The surface this nanobody covers on its target, a DUF7264 domain-containing protein from Actinomycetes, combines a helical stretch bearing a phenylalanine and acidic side chains with neighbouring strands and polar, charged loops.

Target sequence: MAGLGWTPYYEDINLRDGQDWITRIPRDAREGPIPAGTTTEVEWANGTTWAGEIEDDAVVFRVESEQADFIPQGTEHTIWVRYPNGDTETFDDYPFYVGKARRNAFTVRN

Starting nanobody: QVQLQESGGGLVQPGGSLRLSCAASGSTFILKVMGWYRQDPGKGRELVALISNKLNALYAGSVKGRFTISRDNAKNTVYLEMSSLKPEDTAVYYCNAQDDGPYGRYLEFWGQGTQVTVSS

Here is the predicted structure of the unmutated complex.
């Protein structure tokens, strides 16, 4: 439930060189359906962003490896969900997740 | 320790062009990401462009189509070719390099900055 001082979930984003990042994060059913017009993105501390989609009350990302490869190990992220606010004609921004990029298991290179 | 040295800034008329260069020294490896940020007085730094060690480029929307980033991995050197410059591009341009860090941290390096001024 969103409110003043909303507390995000904490989760690292696991990335591997050359691999697309594809994930689906369902909304907690107790929070009701995701309002129409809601947007979502991953914001990285290095200034890059990844646009996402809302599908079937879930936050969905498909990020090509060429985009994901810009994110070094340990870079901080916020996954934003931005609900439209008809009263102000703006968006209410909520941090859904925070965490870091994790790049596991070193791959041998030529 | 990795050190970044920018060059190529200066004064140019609107519609003009400049080429920025930045060389990284003190690194024994090819840096994963290199690029450019810029800062107006009194504001935070904003991303301009990044380029990966695989030569994929990413641009801020405000410079897409006007700026071109490139790099030479053998020299750990990044370049920014700026064309169709506007007064709004006036800023201190900072070279930046990033790489995977120890678990829980990433490595980030900054240059000292080079002034770009676009004015009649």
């Amino acid at each position: 439930m969103a409110g003043l001082g909303w507390t995000p979930y904490y989760e690292d984003i696991n990335l591997r060189d050359g691999q697309d990042w594809i994930t689906r994060i369902p909304r907690d059913a107790r929070e009701g359906p995701i309002p129409a017009g809601t947007t979502t993105e991953v914001e990285w501390a290095n200034g890059t962003t990844w646009a996402g989609e809302i599908e079937d009350d879930a936050v969905v990302f498909r990020v090509e490896s060429e985009q994901a490869d810009f994110i070094p190990q340990g870079t901080e992220h916020t996954i934003w969900v931005r609900y439209p606010n008809g009263d102000t004609e703006t968006f209410d921004d909520y941090p859904f997740y925070v965490g870091k990029a994790r790049r596991n298991a070193f791959t041998v290179r030529n | 320790q990795v050190q970044l040295q920018e060059s190529g800034g200066g004064l140019v008329q609107p519609g003009g062009s400049l080429r920025l260069s930045c060389a990284a020294s003190g690194s024994t490896f090819i840096l994963k990401v290199m690029g450019w940020y810029r800062q107006d007085p009194g504001k935070g730094r904003e991303l301009v462009a990044l380029i990966s060690n695989k030569l994929n480029a990413l641009y801020a929307g405000s410079v897409k189509g006007r700026f071109t980033i490139s790099r030479d991995n053998a020299k750990n050197t990044v370049y920014l070719e700026m064309s169709s410059l506007k007064p709004e591009d006036t800023a201190v341009y900072y070279c930046n390099a990033q790489d995977d860090g120890p678990y829980g941290r990433y490595l980030e390096f900054w240059g000292q900055g080079t002034q770009v001024t676009v004015s009649s």

Numbering is sequential along each chain and follows no antibody scheme. Every structure and outcome here reflects how a prediction model sees the interface, and none comes from an experiment. Each round edits the working design, the best one so far.

## Round 1: Leu50

The first edit is leucine 50 to asparagine, in CDR2, where the leucine rests against target Phe70. Predicted affinity is much lower. Asn50 still touches the ring, and binder Phe29 and Asp99 gain contacts with target Arg109, but a polar amide is probably a poor partner for an aromatic surface.

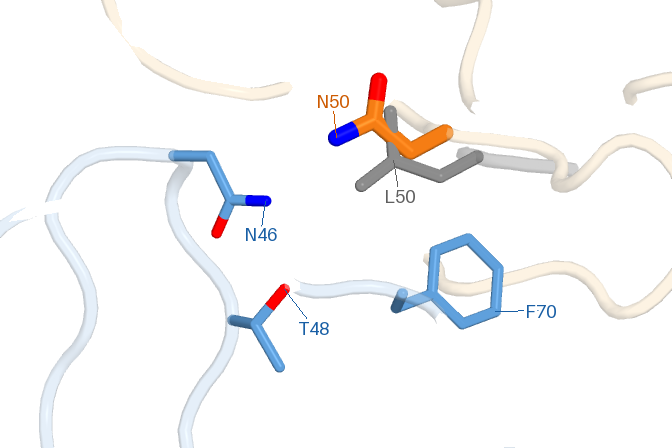
Leucine 50 (gray) to asparagine (orange), with target Asn46, Thr48 and Phe70 in blue. The close-ups each come from a single predicted structure, whose polar contacts are dashed; some don't hold up in repeat predictions, and the text doesn't count them.

## Round 2: Lys32

In CDR1, the edit is lysine 32 to aspartate. The lysine forms a salt bridge with target Asp17 and lies against Pro72 and the like-charged Arg103. The variant ranks far lower. The model cannot place it reliably, possibly because attraction to Asp17 has become repulsion.

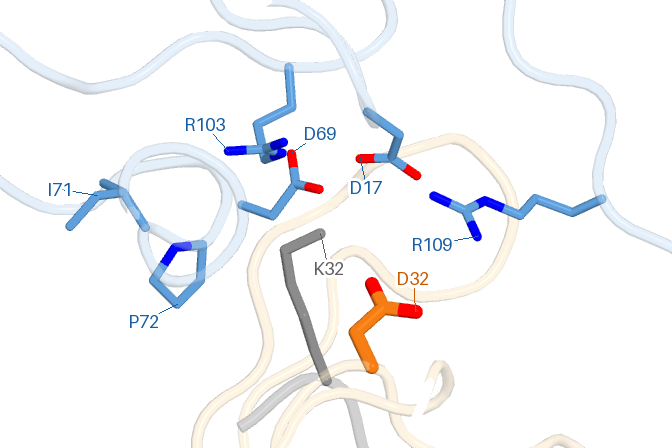
Lysine 32 to aspartate, with target residues including Asp17, Pro72 and Arg103.

## Round 3: Leu58

Leucine 58 to isoleucine alters a CDR2 side chain that touches target Thr48 and Phe70. Computed binding goes down. Both contacts persist, so the cost may lie in shape: isoleucine branches closer to the backbone and may fit less snugly.

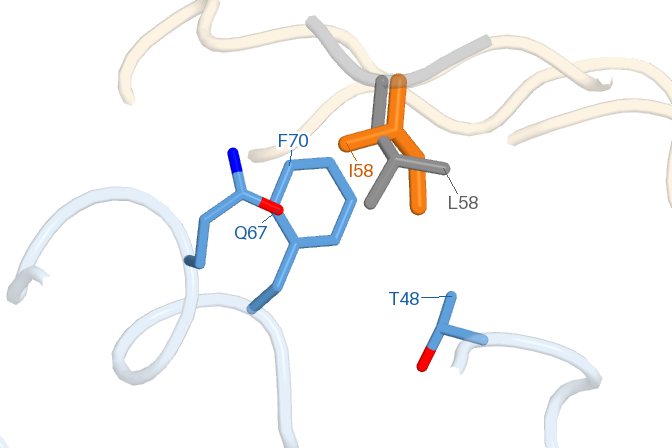
Leucine 58 to isoleucine, beside target Thr48, Gln67 and Phe70.

## Round 4: Gly104

Next comes glycine 104 to aspartate, in CDR3, where the binder's backbone hydrogen-bonds to target Lys100. This variant ranks higher and becomes the working design. Asp104 makes the same bond, so contacts do not explain the gain. Replacing flexible glycine may steady the loop.

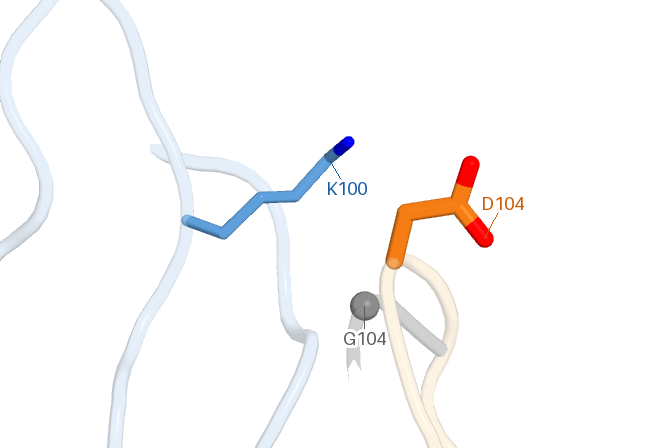
Glycine 104 to aspartate, with target Lys100.

## Round 5: Arg105

Arginine 105 to glutamate reverses the charge of a CDR3 residue that only grazes target Gln73 and Gly74. The result is inferior by the score, so arginine stays. Glutamate is just as peripheral, and binder Leu47 gains contact with target Gly47; neither observation accounts for the drop.

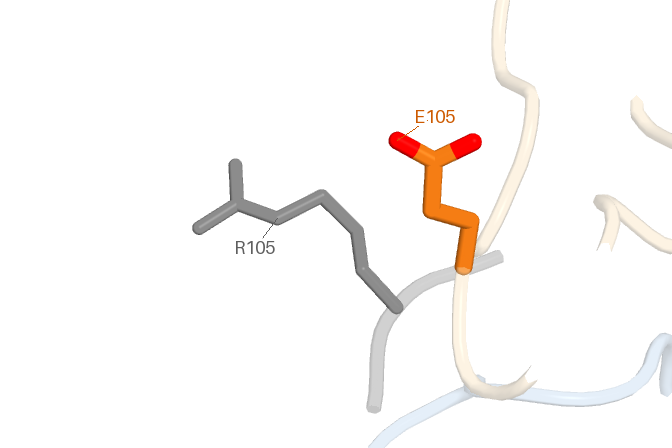
Arginine 105 to glutamate, with the old binder laid onto the new pose and no target residue near enough to draw.

## Round 6: Gly101

The edit is glycine 101 to leucine, where CDR3 hydrogen-bonds to target Gln73, backbone to backbone. By the model, the variant is far less likely to bind. No dependable pose emerges. Such a close approach may leave no room for a side chain, or require backbone angles that favor glycine.

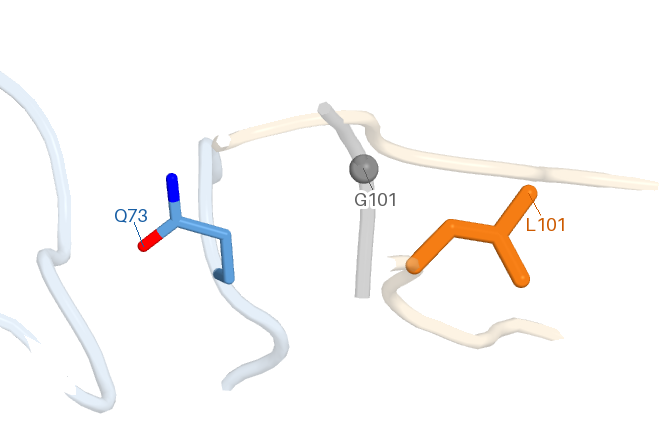
Glycine 101 to leucine near target Gln73, with the variant laid onto the earlier design's pose.

## Round 7: Tyr106

Tyrosine 106 to leucine replaces a CDR3 ring lying across target Pro72, Gly74 and Thr75. Predicted affinity is higher, and Leu106 joins Asp104 in the working design.

Leucine keeps Pro72 and Gly74 but gives up Thr75. Binder Val33 now reaches target Pro72, binder Leu47 meets target Gly47, and the Gly101 hydrogen bond shifts from the backbone of target Gln73 to its side chain. A smaller hydrophobic residue may let its neighbours settle closer.

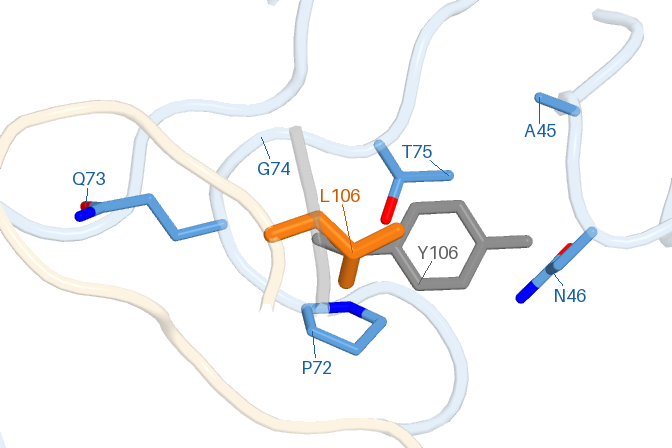
Tyrosine 106 to leucine, with target residues including Pro72, Gly74 and Thr75.

## Round 8: Tyr103

Also in CDR3, tyrosine 103 to aspartate changes a residue whose backbone hydrogen-bonds to target Gln73. Computed binding holds about level, and tyrosine is retained. Asp103 has no lasting target contact, which suggests that the ring and that bond are dispensable.

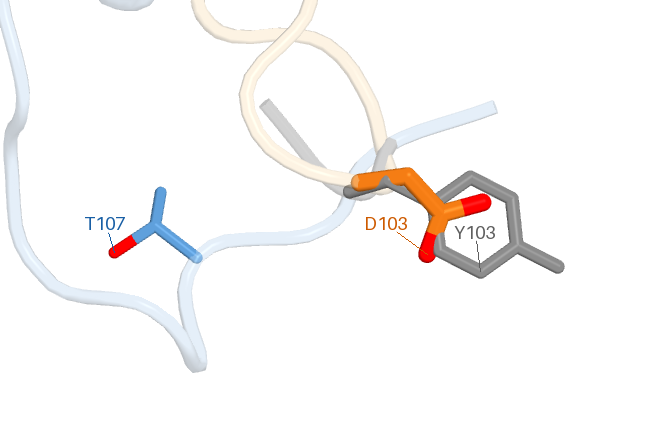
Tyrosine 103 to aspartate, with target Thr107.

## Round 9: Thr28

Threonine 28 to serine trims a CDR1 residue with no stable hold on the target. The variant ranks about the same and is not adopted. Serine is equally unengaged, probably explaining the tolerance, although binder Val33 loses target Pro72 and binder Gly101 loses its bond to target Gln73.

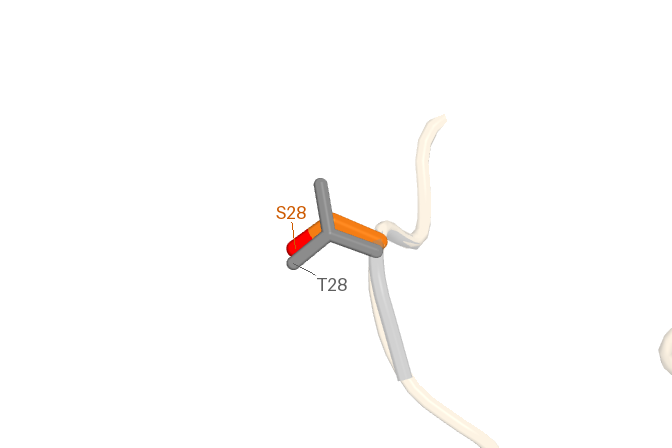
Threonine 28 to serine, with no target residue close enough to show.

## Round 10: Arg105

Arginine 105 to glutamate returns, now beside Leu106, with the arginine still brushing target Gln73 and Gly74. Predicted affinity is essentially unchanged, and the working design stands. Glutamate makes the same faint contacts, while binder Gly101 loses its hydrogen bond. The contrast with round 5 may reflect the new neighbour or variation between predictions.

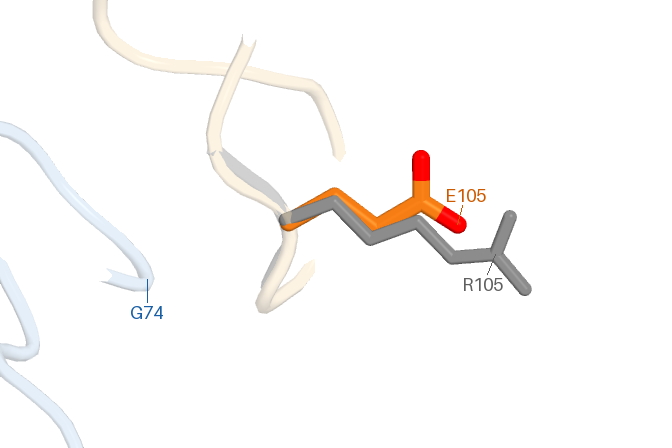
Arginine 105 to glutamate, near target Gly74.

## Round 11: Leu50

Leucine 50 to histidine revisits the CDR2 contact with target Phe70. Computed binding goes down sharply. Histidine touches target Asn46 as well as Phe70, but binder Gln98 loses its hydrogen bond to Asn46, and binder Lys32 no longer lies against target Arg103. Together with the asparagine result, this suggests that the site needs a nonpolar side chain.

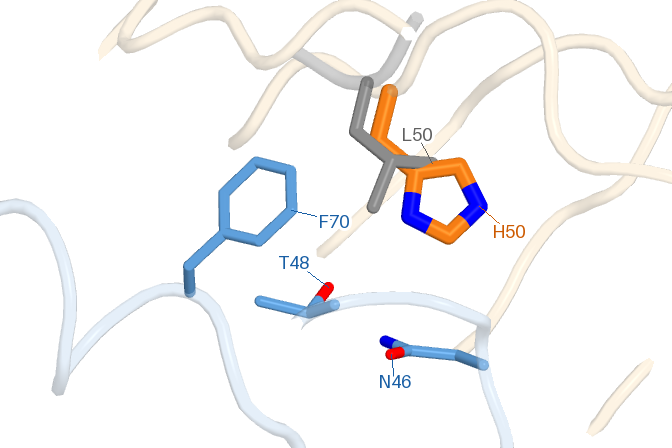
Leucine 50 to histidine, among target Asn46, Thr48 and Phe70.

## Round 12: Ile51

Isoleucine 51 to threonine affects the next CDR2 residue, which only skims target Phe70. The two designs are comparable by the score, so isoleucine remains. Threonine also skims the ring, and binder Asn56 gains contact with it. Polarity probably matters less at the margin of this patch.

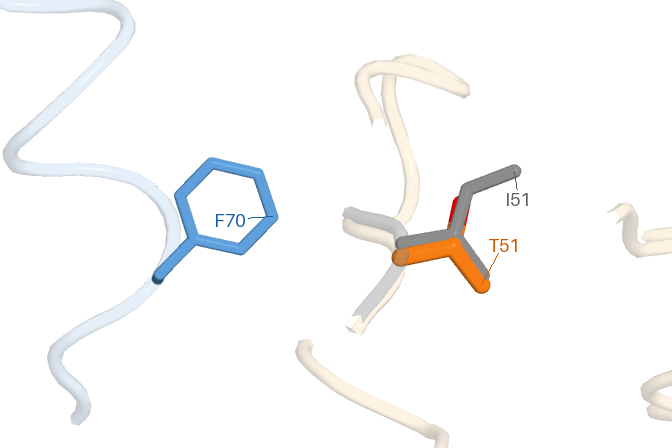
Isoleucine 51 to threonine, with target Phe70.

## Round 13: Asp100

Aspartate 100 to glutamate lengthens a CDR3 side chain that rests on target Gln73, hydrogen-bonds to its backbone and forms a salt bridge with target Arg109. The variant ranks much lower.

Glu100 keeps the Gln73 contacts and adds target Pro72, but the salt bridge is gone. Binder Asn56 loses target Glu66, and binder Gln98 and Gly101 lose their hydrogen bonds. The extra methylene apparently misplaces the charge and disturbs the wider interface.

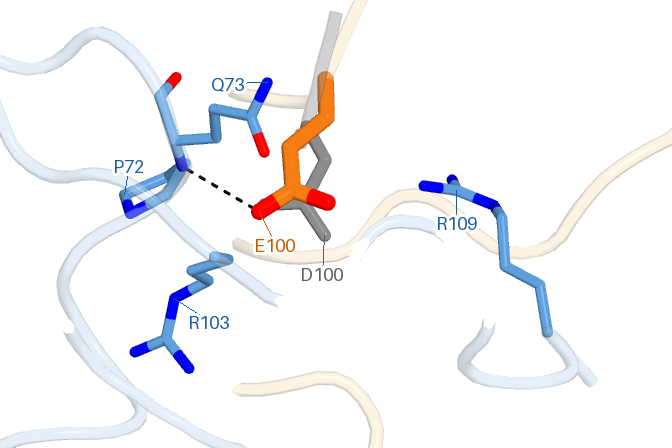
Aspartate 100 to glutamate, with target Pro72, Gln73, Arg103 and Arg109.

## Round 14: Arg105

Arginine 105 to tyrosine puts a ring where the binder lightly touches target Gln73 and Gly74. By the model, binding is about as likely as before, and arginine is kept. Tyrosine engages no further, and the binder's Gly101 bond drops out. This position seems to offer little direct grip.

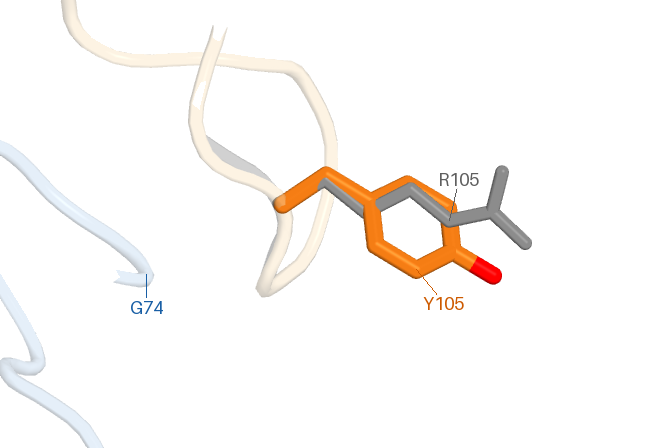
Arginine 105 to tyrosine, beside target Gly74.

## Round 15: Asp104

The edit is aspartate 104 to tryptophan. In the working design, this aspartate makes only glancing contact with target Gln73, Gly74, Lys100 and Arg102. Predicted affinity hardly moves, so aspartate stays. Tryptophan lies against Gln73 and Arg102 without evident benefit. That such different residues perform alike suggests the earlier gain comes more from replacing glycine than from adding charge.

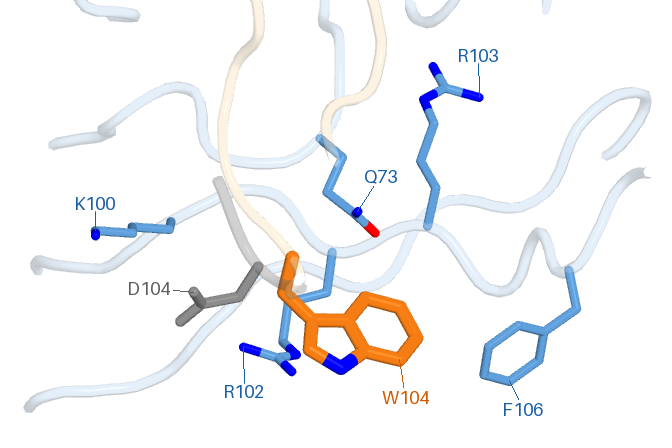
Aspartate 104 to tryptophan, with target residues including Gln73, Lys100 and Arg102.

## Round 16: Leu58

Leucine 58 to phenylalanine enlarges the CDR2 side chain against target Thr48 and Phe70. The variant is inferior by the score. Both contacts remain, binder Leu50 gains target Asn46, and binder Gly101 loses its bond. As with isoleucine, hydrophobicity without leucine's shape appears insufficient.

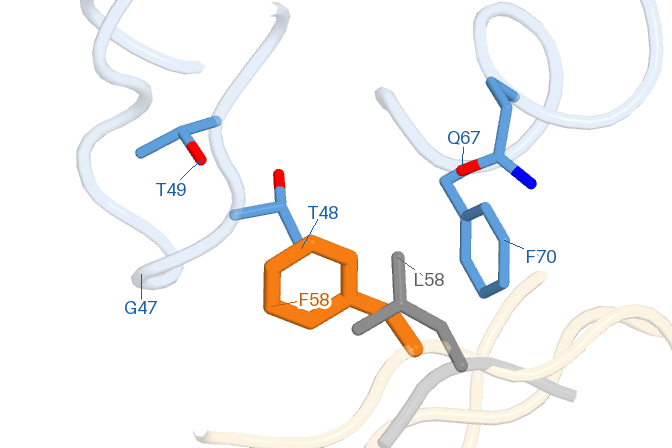
Leucine 58 to phenylalanine, with target residues including Thr48, Gln67 and Phe70.

## The resulting design

The best design overall comes from round 7 and carries glycine 104 to aspartate and tyrosine 106 to leucine. It ranks far higher than the start, and its interface is predicted with confidence.

Final sequence: QVQLQESGGGLVQPGGSLRLSCAASGSTFILKVMGWYRQDPGKGRELVALISNKLNALYAGSVKGRFTISRDNAKNTVYLEMSSLKPEDTAVYYCNAQDDGPYDRLLEFWGQGTQVTVSS

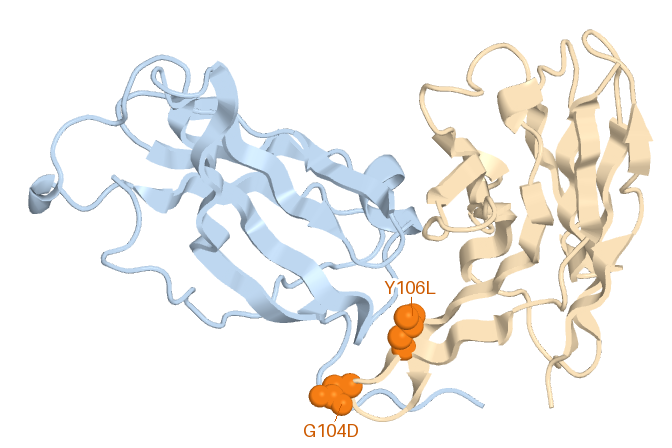
The final complex, with the target pale blue, the binder pale orange and the edited side chains Asp104 and Leu106 as orange spheres.

## What this target wants

The predictions favor nonpolar cover for target Phe70, supplied by binder Val33, Leu50 and Leu58. At binder position 106, over target Pro72 and Gly74, they prefer leucine to tyrosine.

Around that packing, they favor well-placed polar partners: binder Lys32 for target Asp17, the short Asp100 for target Gln73 and Arg109, and Gly101 where CDR3 approaches Gln73. Binder Tyr37 and Gln98 also bond to target Asn46, and binder Lys54 and Asp99 pair with target Asp69 and Arg109 respectively, though no edit tests these.

Binder positions 28, 51 and 103 tolerate the replacements tried, 104 accepts aspartate or tryptophan, and 105 gains nothing from glutamate or tyrosine. The predictions argue against polar residues at 50, isoleucine or phenylalanine at 58, charge reversal at 32, a longer acid at 100 and bulk at 101.